Mutations in a minibinder against a SoxY-related protein

The target is the SoxY-related AACIE arm protein from Geminicoccus.

Target sequence: MPSEPTPRLAYDRPPLDEVIRAFTNGMAVRTGKVTLDLSPLVENGNAVPVKVTVESPMTEADHVRRIALFNERNPQPDIAVFHLFPGAGRAEVATRMRLATSQKVAAVAEMADGGFWMAEASVVVTLAACIEDLI

Starting binder sequence: GEVELGDLSEEEVERVLAEAEKYIPESERGPLLRLFPYYDPNGIKYAAAIYPHPDNSREIYYVQVRLR

Predicted structure:
Amino acid sequence: MPSEPTPRLAYDRPPLDEVIRAFTNGMAVRTGKVTLDLSPLVENGNAVPVKVTVESPMTEADHVRRIALFNERNPQPDIAVFHLFPGAGRAEVATRMRLATSQKVAAVAEMADGGFWMAEASVVVTLAACIEDLI
Amino acid sequence: GEVELGDLSEEEVERVLAEAEKYIPESERGPLLRLFPYYDPNGIKYAAAIYPHPDNSREIYYVQVRLR
Repeated sequence: MPSEPTPRLAYDRPPLDEVIRAFTNGMAVRTGKVTLDLSPLVENGNAVPVKVTVESPMTEADHVRRIALFNERNPQPDIAVFHLFPGAGRAEVATRMRLATSQKVAAVAEMADGGFWMAEASVVVTLAACIEDLI
Repeated sequence: GEVELGDLSEEEVERVLAEAEKYIPESERGPLLRLFPYYDPNGIKYAAAIYPHPDNSREIYYVQVRLR
């Protein structure tokens, strides 16, 4: 078994792939349709902007039901679950999130047809944010 | 609470709130958290109304309407 330098820096939480699997009830998840707009580098992880866009006309027959945002290493894996509705709007959500450390963020979209699509991105949070925590 | 409207007119606000009521009646959600306009790359104006789920603080209703 290979040595992992810092595999358990995060709290005792489920790994990201299990969080996603629980959200999708074990259904297959494909890449595509989802764009995750997120800076790859932040100095302060306390209010990180994120935007998710999903390719959909948002009609009754073809719309996004939910968009979930998950982090990889915070104690709480859920960032948010957005519920969307058909109409003339866009399949786009924006929020701010807290990232405790450098990690992946995943966006998972549930479509009206029952399909799941995702994207993920890595964010580096610099040492300046970590040093402010404690001495 | 106070909601910053940007360039939304009272009529546009009423349209967005009416659309939200269609999908999430007042009894099925918390109070309005945010209401704001935005534009797509083609300049089409939209508005979004954001409500909390009444029982789960991590779940959010996100209602969007095309205004033009």

All structures and binding changes here come from a model's predictions of each variant's interface, not from measurement.

The first mutant, Y46M/Y62R, is predicted to be tolerated, with no gain over the starting design, which remains the running best. Binder R62 keeps the backbone hydrogen bond to target H83, but trades the tyrosine's contacts with target F82 and V93 for contact with L84 and a hydrogen bond to the E92 backbone. Binder position 46 shifts from target G89 and R90 to A88 and G89.

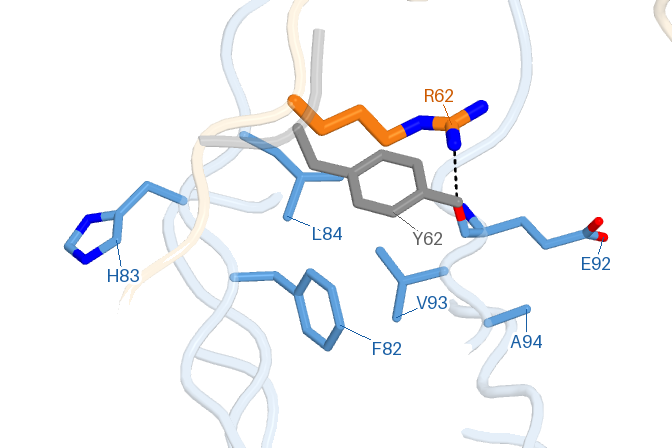
Binder Y62R beside target F82, L84, E92 and V93, with the old side chain in gray, the new one in orange and target residues in blue. Only one of the repeated predictions is pictured each time, with dashes for its possible hydrogen bonds; the text follows the consensus of the predictions, so the two can differ.

R58E is also predicted to be neutral and is not kept. This binder loop residue loses touch with target Q76, but still lies against D78 and pairs its backbone with V81. A positive charge here therefore seems dispensable, despite the nearby aspartate.

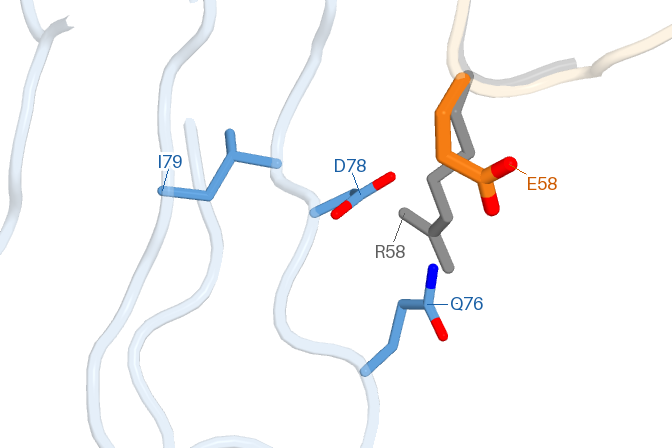
Binder R58E with target Q76, D78 and I79.

Y23L, in the binder's first helix, is predicted to be advantageous and becomes the running best. Leucine keeps the hydrophobic contact with target F85 and gives up the tyrosine's interactions with P86. Elsewhere, binder Y38 and Q64 gain hydrogen bonds to the target R90 backbone, while Q64 releases target E92 and binder Y46 leaves R90. The benefit may come from this reseating as much as from the leucine itself.

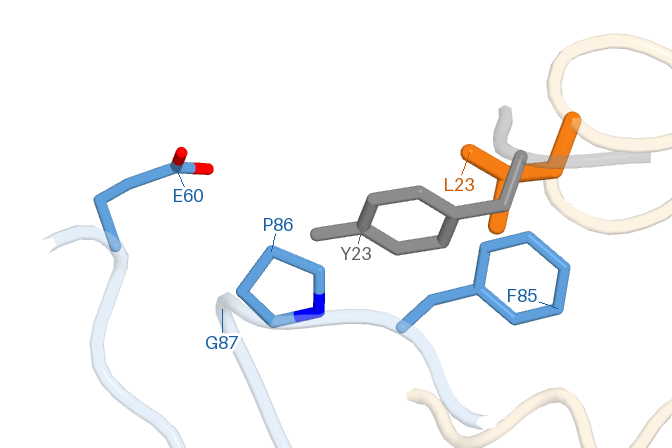
Binder Y23L with target F85, P86 and G87.

R58G is predicted to be strongly damaging. The arginine rests against target Q76, D78 and I79 and hydrogen bonds to the backbones of D78 and V81, whereas glycine only grazes A80 and V81. Binder Y38 also loses its bond to target R90. Since glutamate preserves the backbone pairing, the likely problem is glycine's flexibility and lack of a side chain.

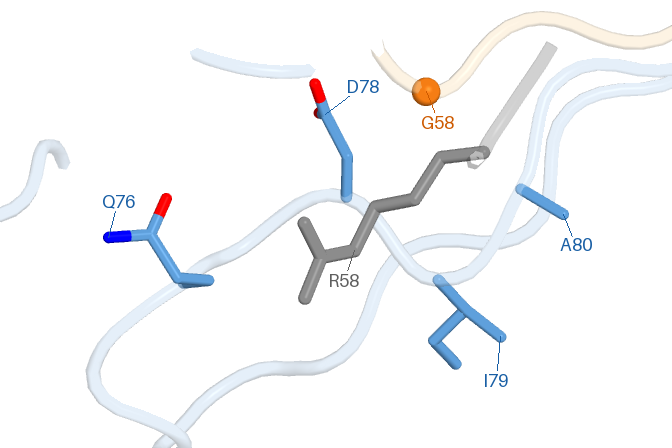
Binder R58G with target Q76, D78, I79 and A80.

The prediction for I60L/Y62Q is advantageous, and both mutations join Y23L in the running best. They sit in the binder's fourth strand, which pairs with a target strand. Like the isoleucine, L60 bonds to the backbones of target V81 and H83 and leans on F82. Q62 keeps its backbone bond to target H83, leaves F82 and V93, and gains contact with L84 and a hydrogen bond to the E92 backbone. That bond may help, but arginine made it too in a neutral mutant, and neither mutation is tested alone.

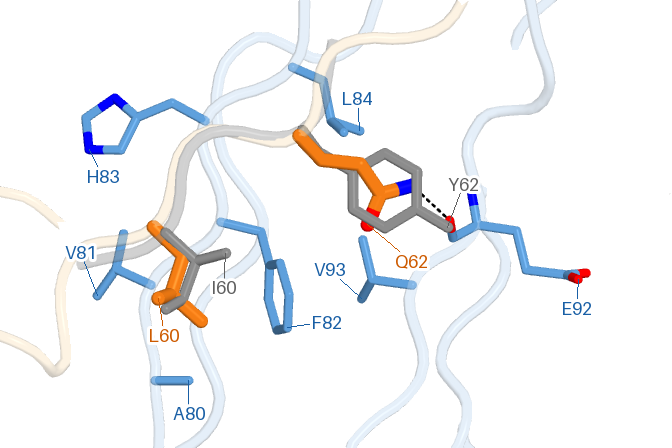
Binder I60L and Y62Q with target V81, F82, H83, L84 and E92.

E59L/Q64K is predicted to be severely damaging. In the running best, binder E59 touches target V81 and hydrogen bonds to H83, while binder Q64 meets target G89 and bonds to the R90 backbone. The mutant cannot be placed reliably, so its contacts are unknown. A lysine near target R90 could be repelled, though the pair does not isolate that effect.

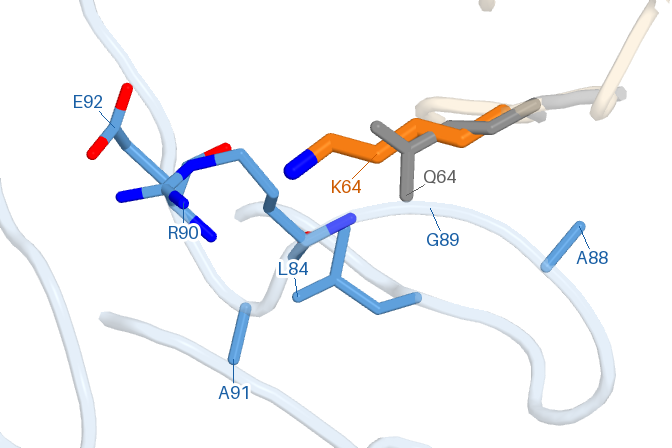
Binder Q64K, laid onto the earlier design's pose, with target G89, R90 and E92.

R66Q is predicted to be tolerated and leaves the running best unchanged. Both side chains only brush target A88, which suggests that this part of the binder's fourth strand contributes little.

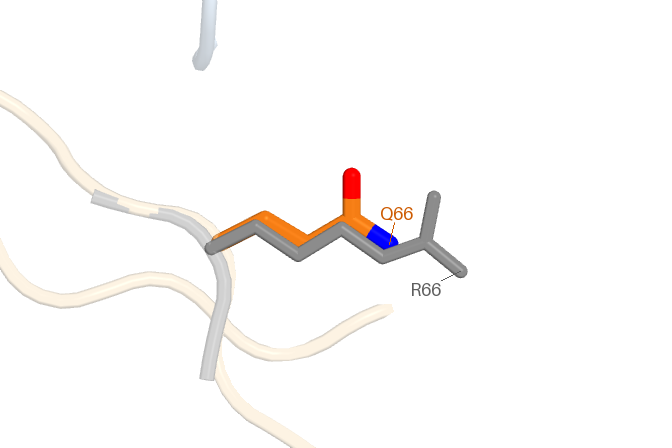
Binder R66Q, with no target residue close enough to draw.

Combining a reversion with a second-strand change, L23Y/Y38I is predicted to be damaging. Binder Y23 stays on target F85 and regains its bond to the P86 backbone. Binder I38 hardly reaches target R90, losing the tyrosine's packing and hydrogen bond, and binder Q62 slips off target L84. Undoing the favorable Y23L could explain the decline, so the separate cost of Y38I is uncertain.

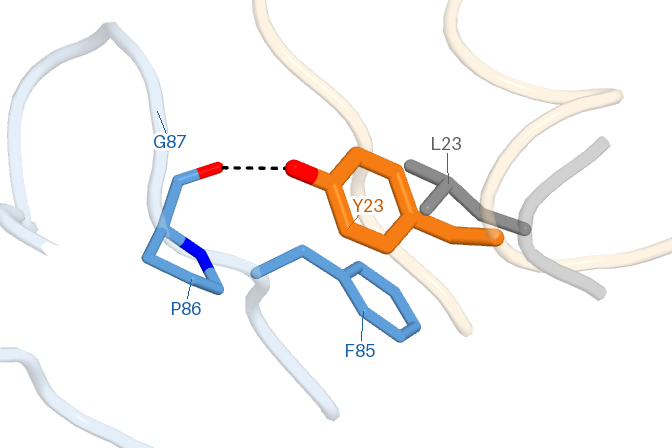
Binder L23Y with target F85, P86 and G87.

A damaging effect is predicted for Y61T. The binder's tyrosine spans target H83 and F85, but the shorter threonine reaches only F85. Binder R58 also loses target Q76 and D78 and its backbone pairing with V81, so the ring may help seat the neighboring loop. New contacts from binder Y46 to target R90 and binder H53 to target H83 apparently do not compensate.

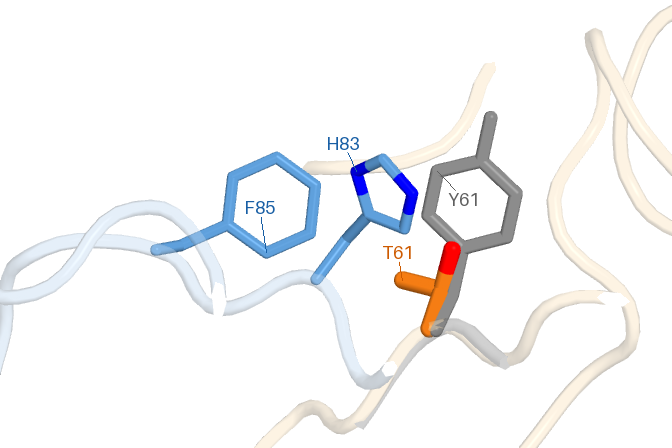
Binder Y61T with target H83 and F85.

E59P/Y61D is predicted to be strongly damaging, and the model finds no dependable arrangement for the complex. The mutations replace the side chains that meet target V81, H83 and F85. Proline may distort the binder's strand, and aspartate puts a charge where an aromatic ring lay. Either could be responsible.

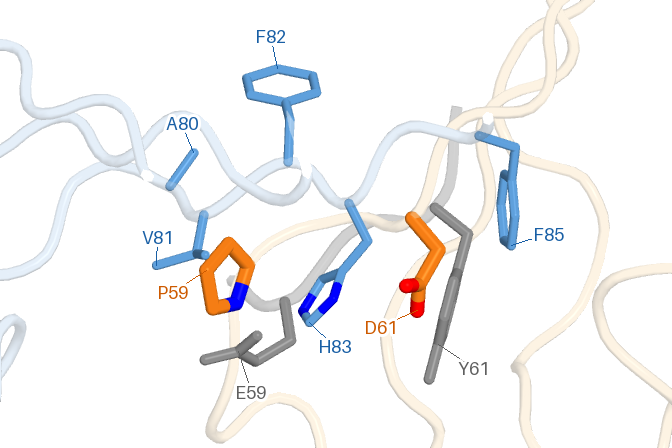
Binder E59P and Y61D, laid onto the earlier design's pose, with target V81, H83 and F85.

For L60P/Q64I the prediction is again severely damaging, with no trustworthy placement on the target. Proline lacks the amide hydrogen that binder L60 uses in pairing with target V81 and H83, and an isoleucine side chain cannot replace the bond from binder Q64 to the target R90 backbone. Both are plausible causes.

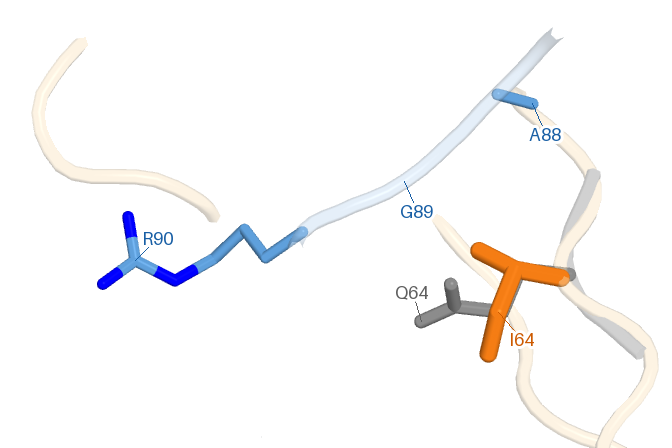
Binder Q64I, laid onto the earlier design's pose, with target A88, G89 and R90.

R34I/Q62M is predicted to be tolerated and is not carried forward. Binder position 34 goes from a marginal touch on target A94 to no stable contact. Binder M62 retains the backbone bond to target H83 while losing L84 and the bond to E92. This suggests that the backbone at position 62 matters more than any particular side-chain contact.

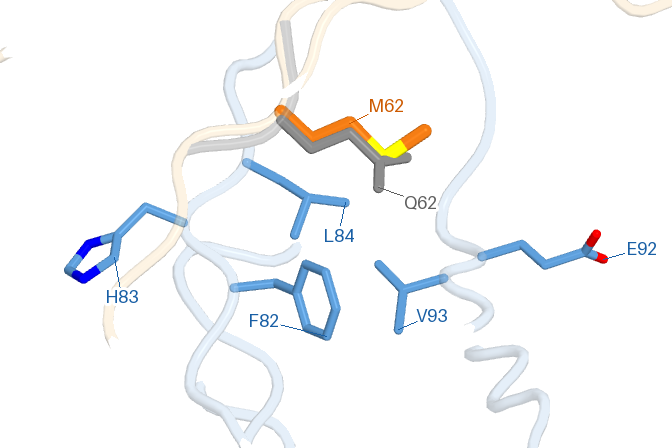
Binder Q62M with target H83, L84 and E92.

The mutant E59K/L60H is predicted to be damaging. Binder K59 lies against target H83 but loses the hydrogen bond to it and the contact with V81. Binder H60 keeps the strand pairing and still meets target F82. Elsewhere, binder Q62 leaves target L84 and binder Q64 gains a bond to the target A88 backbone. The more polar histidine may suit the phenylalanine less well than leucine does, but the lysine could equally be the cause.

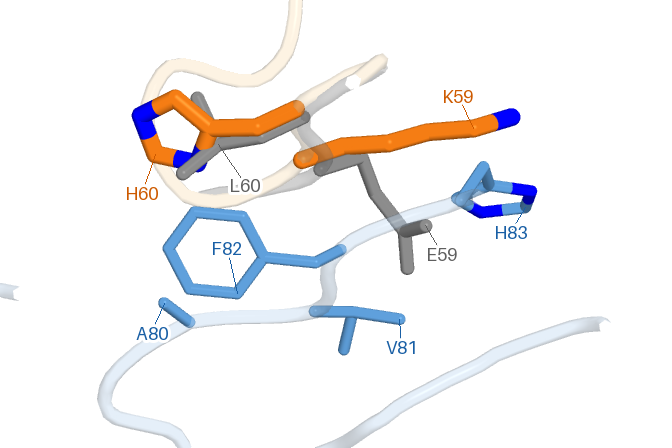
Binder E59K and L60H with target V81, F82 and H83.

E59Y is predicted to make no appreciable difference. The tyrosine keeps contact with target V81 and drops the hydrogen bond to H83, so that bond appears optional.

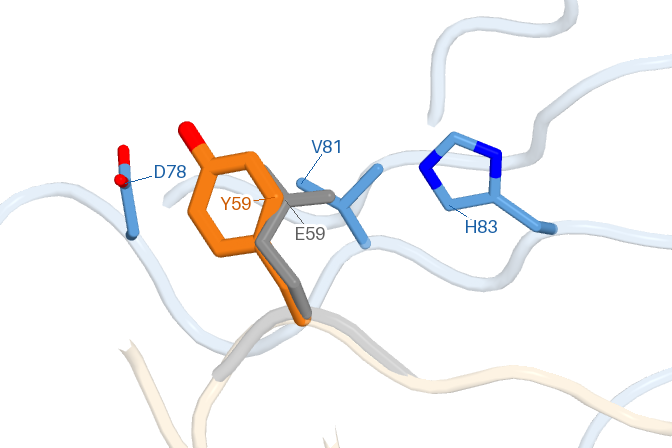
Binder E59Y with target D78, V81 and H83.

E59D is likewise predicted to be tolerated. The shorter acid makes the opposite trade, holding the bond to target H83 and losing V81. Neither contact seems essential by itself, and the running best keeps E59.

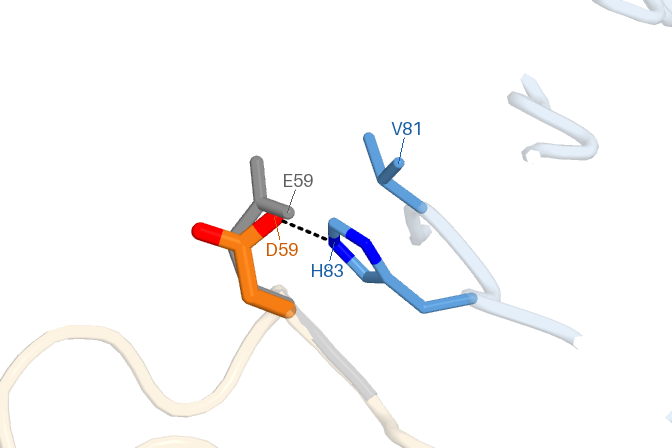
Binder E59D with target V81 and H83.

Together, Y38F/R58D are predicted to be damaging. Binder F38 still lies against target R90 but has no hydroxyl to bond to its backbone. Binder D58 keeps the pairing with target V81, yet loses the arginine's other contacts and brings a negative charge close to target D78. Binder Q62 also loses target L84. Repulsion may contribute, with the longer glutamate tolerated earlier perhaps better able to avoid it, but the missing hydroxyl is also a candidate.

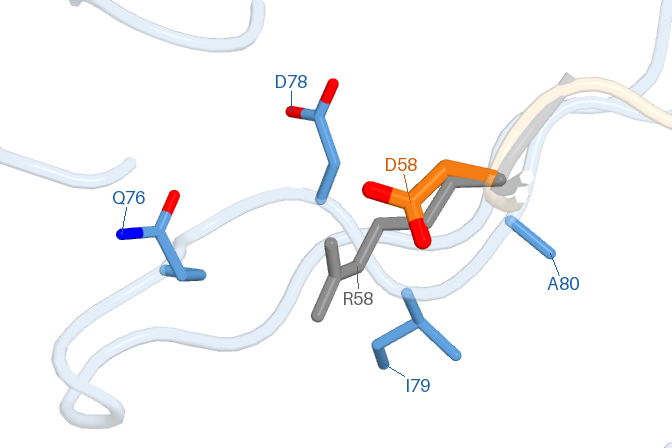
Binder R58D with target Q76, D78 and I79.

S27E/E59I is predicted to be advantageous, and both mutations enter the running best. Binder position 27, in a loop, has no lasting target contact before or after. Binder I59 only skims target V81 and H83, without the glutamate's hydrogen bond, and binder Q62 loses target L84. The contacts do not explain the gain. Isoleucine's preference for strands might play a part, but neither mutation can be credited alone.

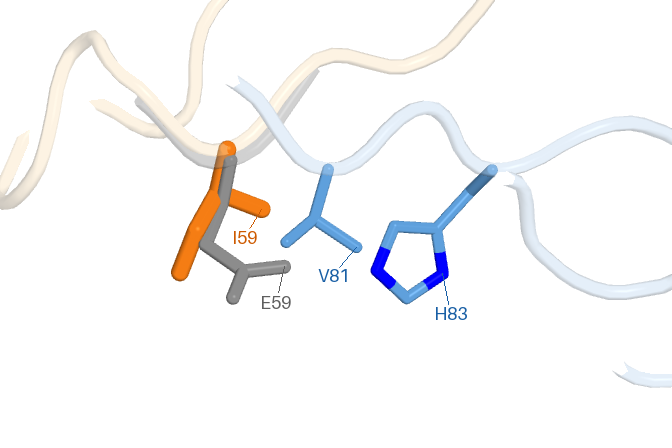
Binder E59I with target V81 and H83.

Y61L is predicted to be strongly damaging. Leucine holds target H83 but loses F85, and a new contact between binder I59 and target H83 does not rescue it. Taken with Y61T, this suggests that the position needs a side chain broad enough to cover both target rings, and that hydrophobicity alone is not enough.

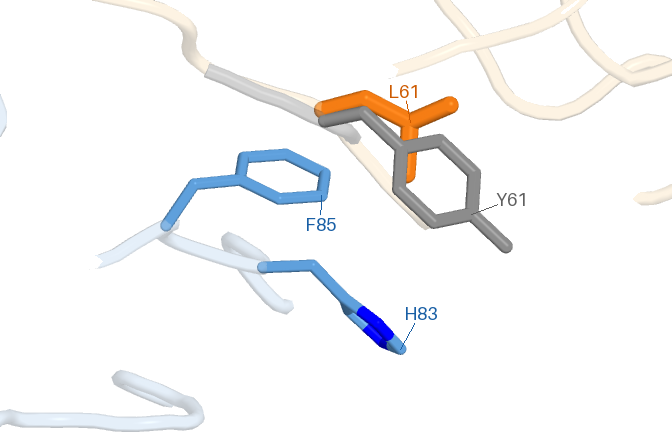
Binder Y61L with target H83 and F85.

The best design overall carries Y23L/S27E/E59I/I60L/Y62Q. It is predicted to bind far better than the starting design, and its interface is modelled with confidence.

Final binder sequence: GEVELGDLSEEEVERVLAEAEKLIPEEERGPLLRLFPYYDPNGIKYAAAIYPHPDNSRILYQVQVRLR

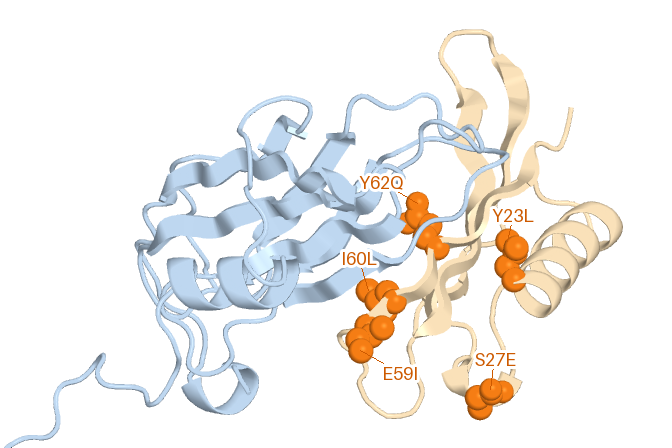
The whole final complex, with the target in pale blue, the binder in pale orange and side chains that differ from the start as orange spheres.

The predictions favor a binder that pairs its backbone with target V81 and H83 through positions 58, 60 and 62. Along that stretch they favor an aliphatic residue at 60 against target F82 and, most clearly, a tyrosine at 61 across target H83 and F85. Binder L23, I24 and V63 complete a hydrophobic cluster around that phenylalanine, with leucine preferred to tyrosine at 23. Binder Y38 and Q64 hydrogen bond to the target R90 backbone and look worth keeping, although the mutations that test them all come in pairs.

There is more freedom at binder 59, where glutamate, aspartate, tyrosine and isoleucine all appear acceptable, at 62, where glutamine is retained but its side-chain bond seems optional, and at the peripheral 34 and 66. Position 58 appears to want a long side chain of either charge. The predictions disfavor glycine at 58 and smaller, nonaromatic residues at 61. On the weaker evidence of double mutants, they also argue against proline in the pairing strand and against like charges close to the target, such as aspartate beside its D78 or lysine beside its R90.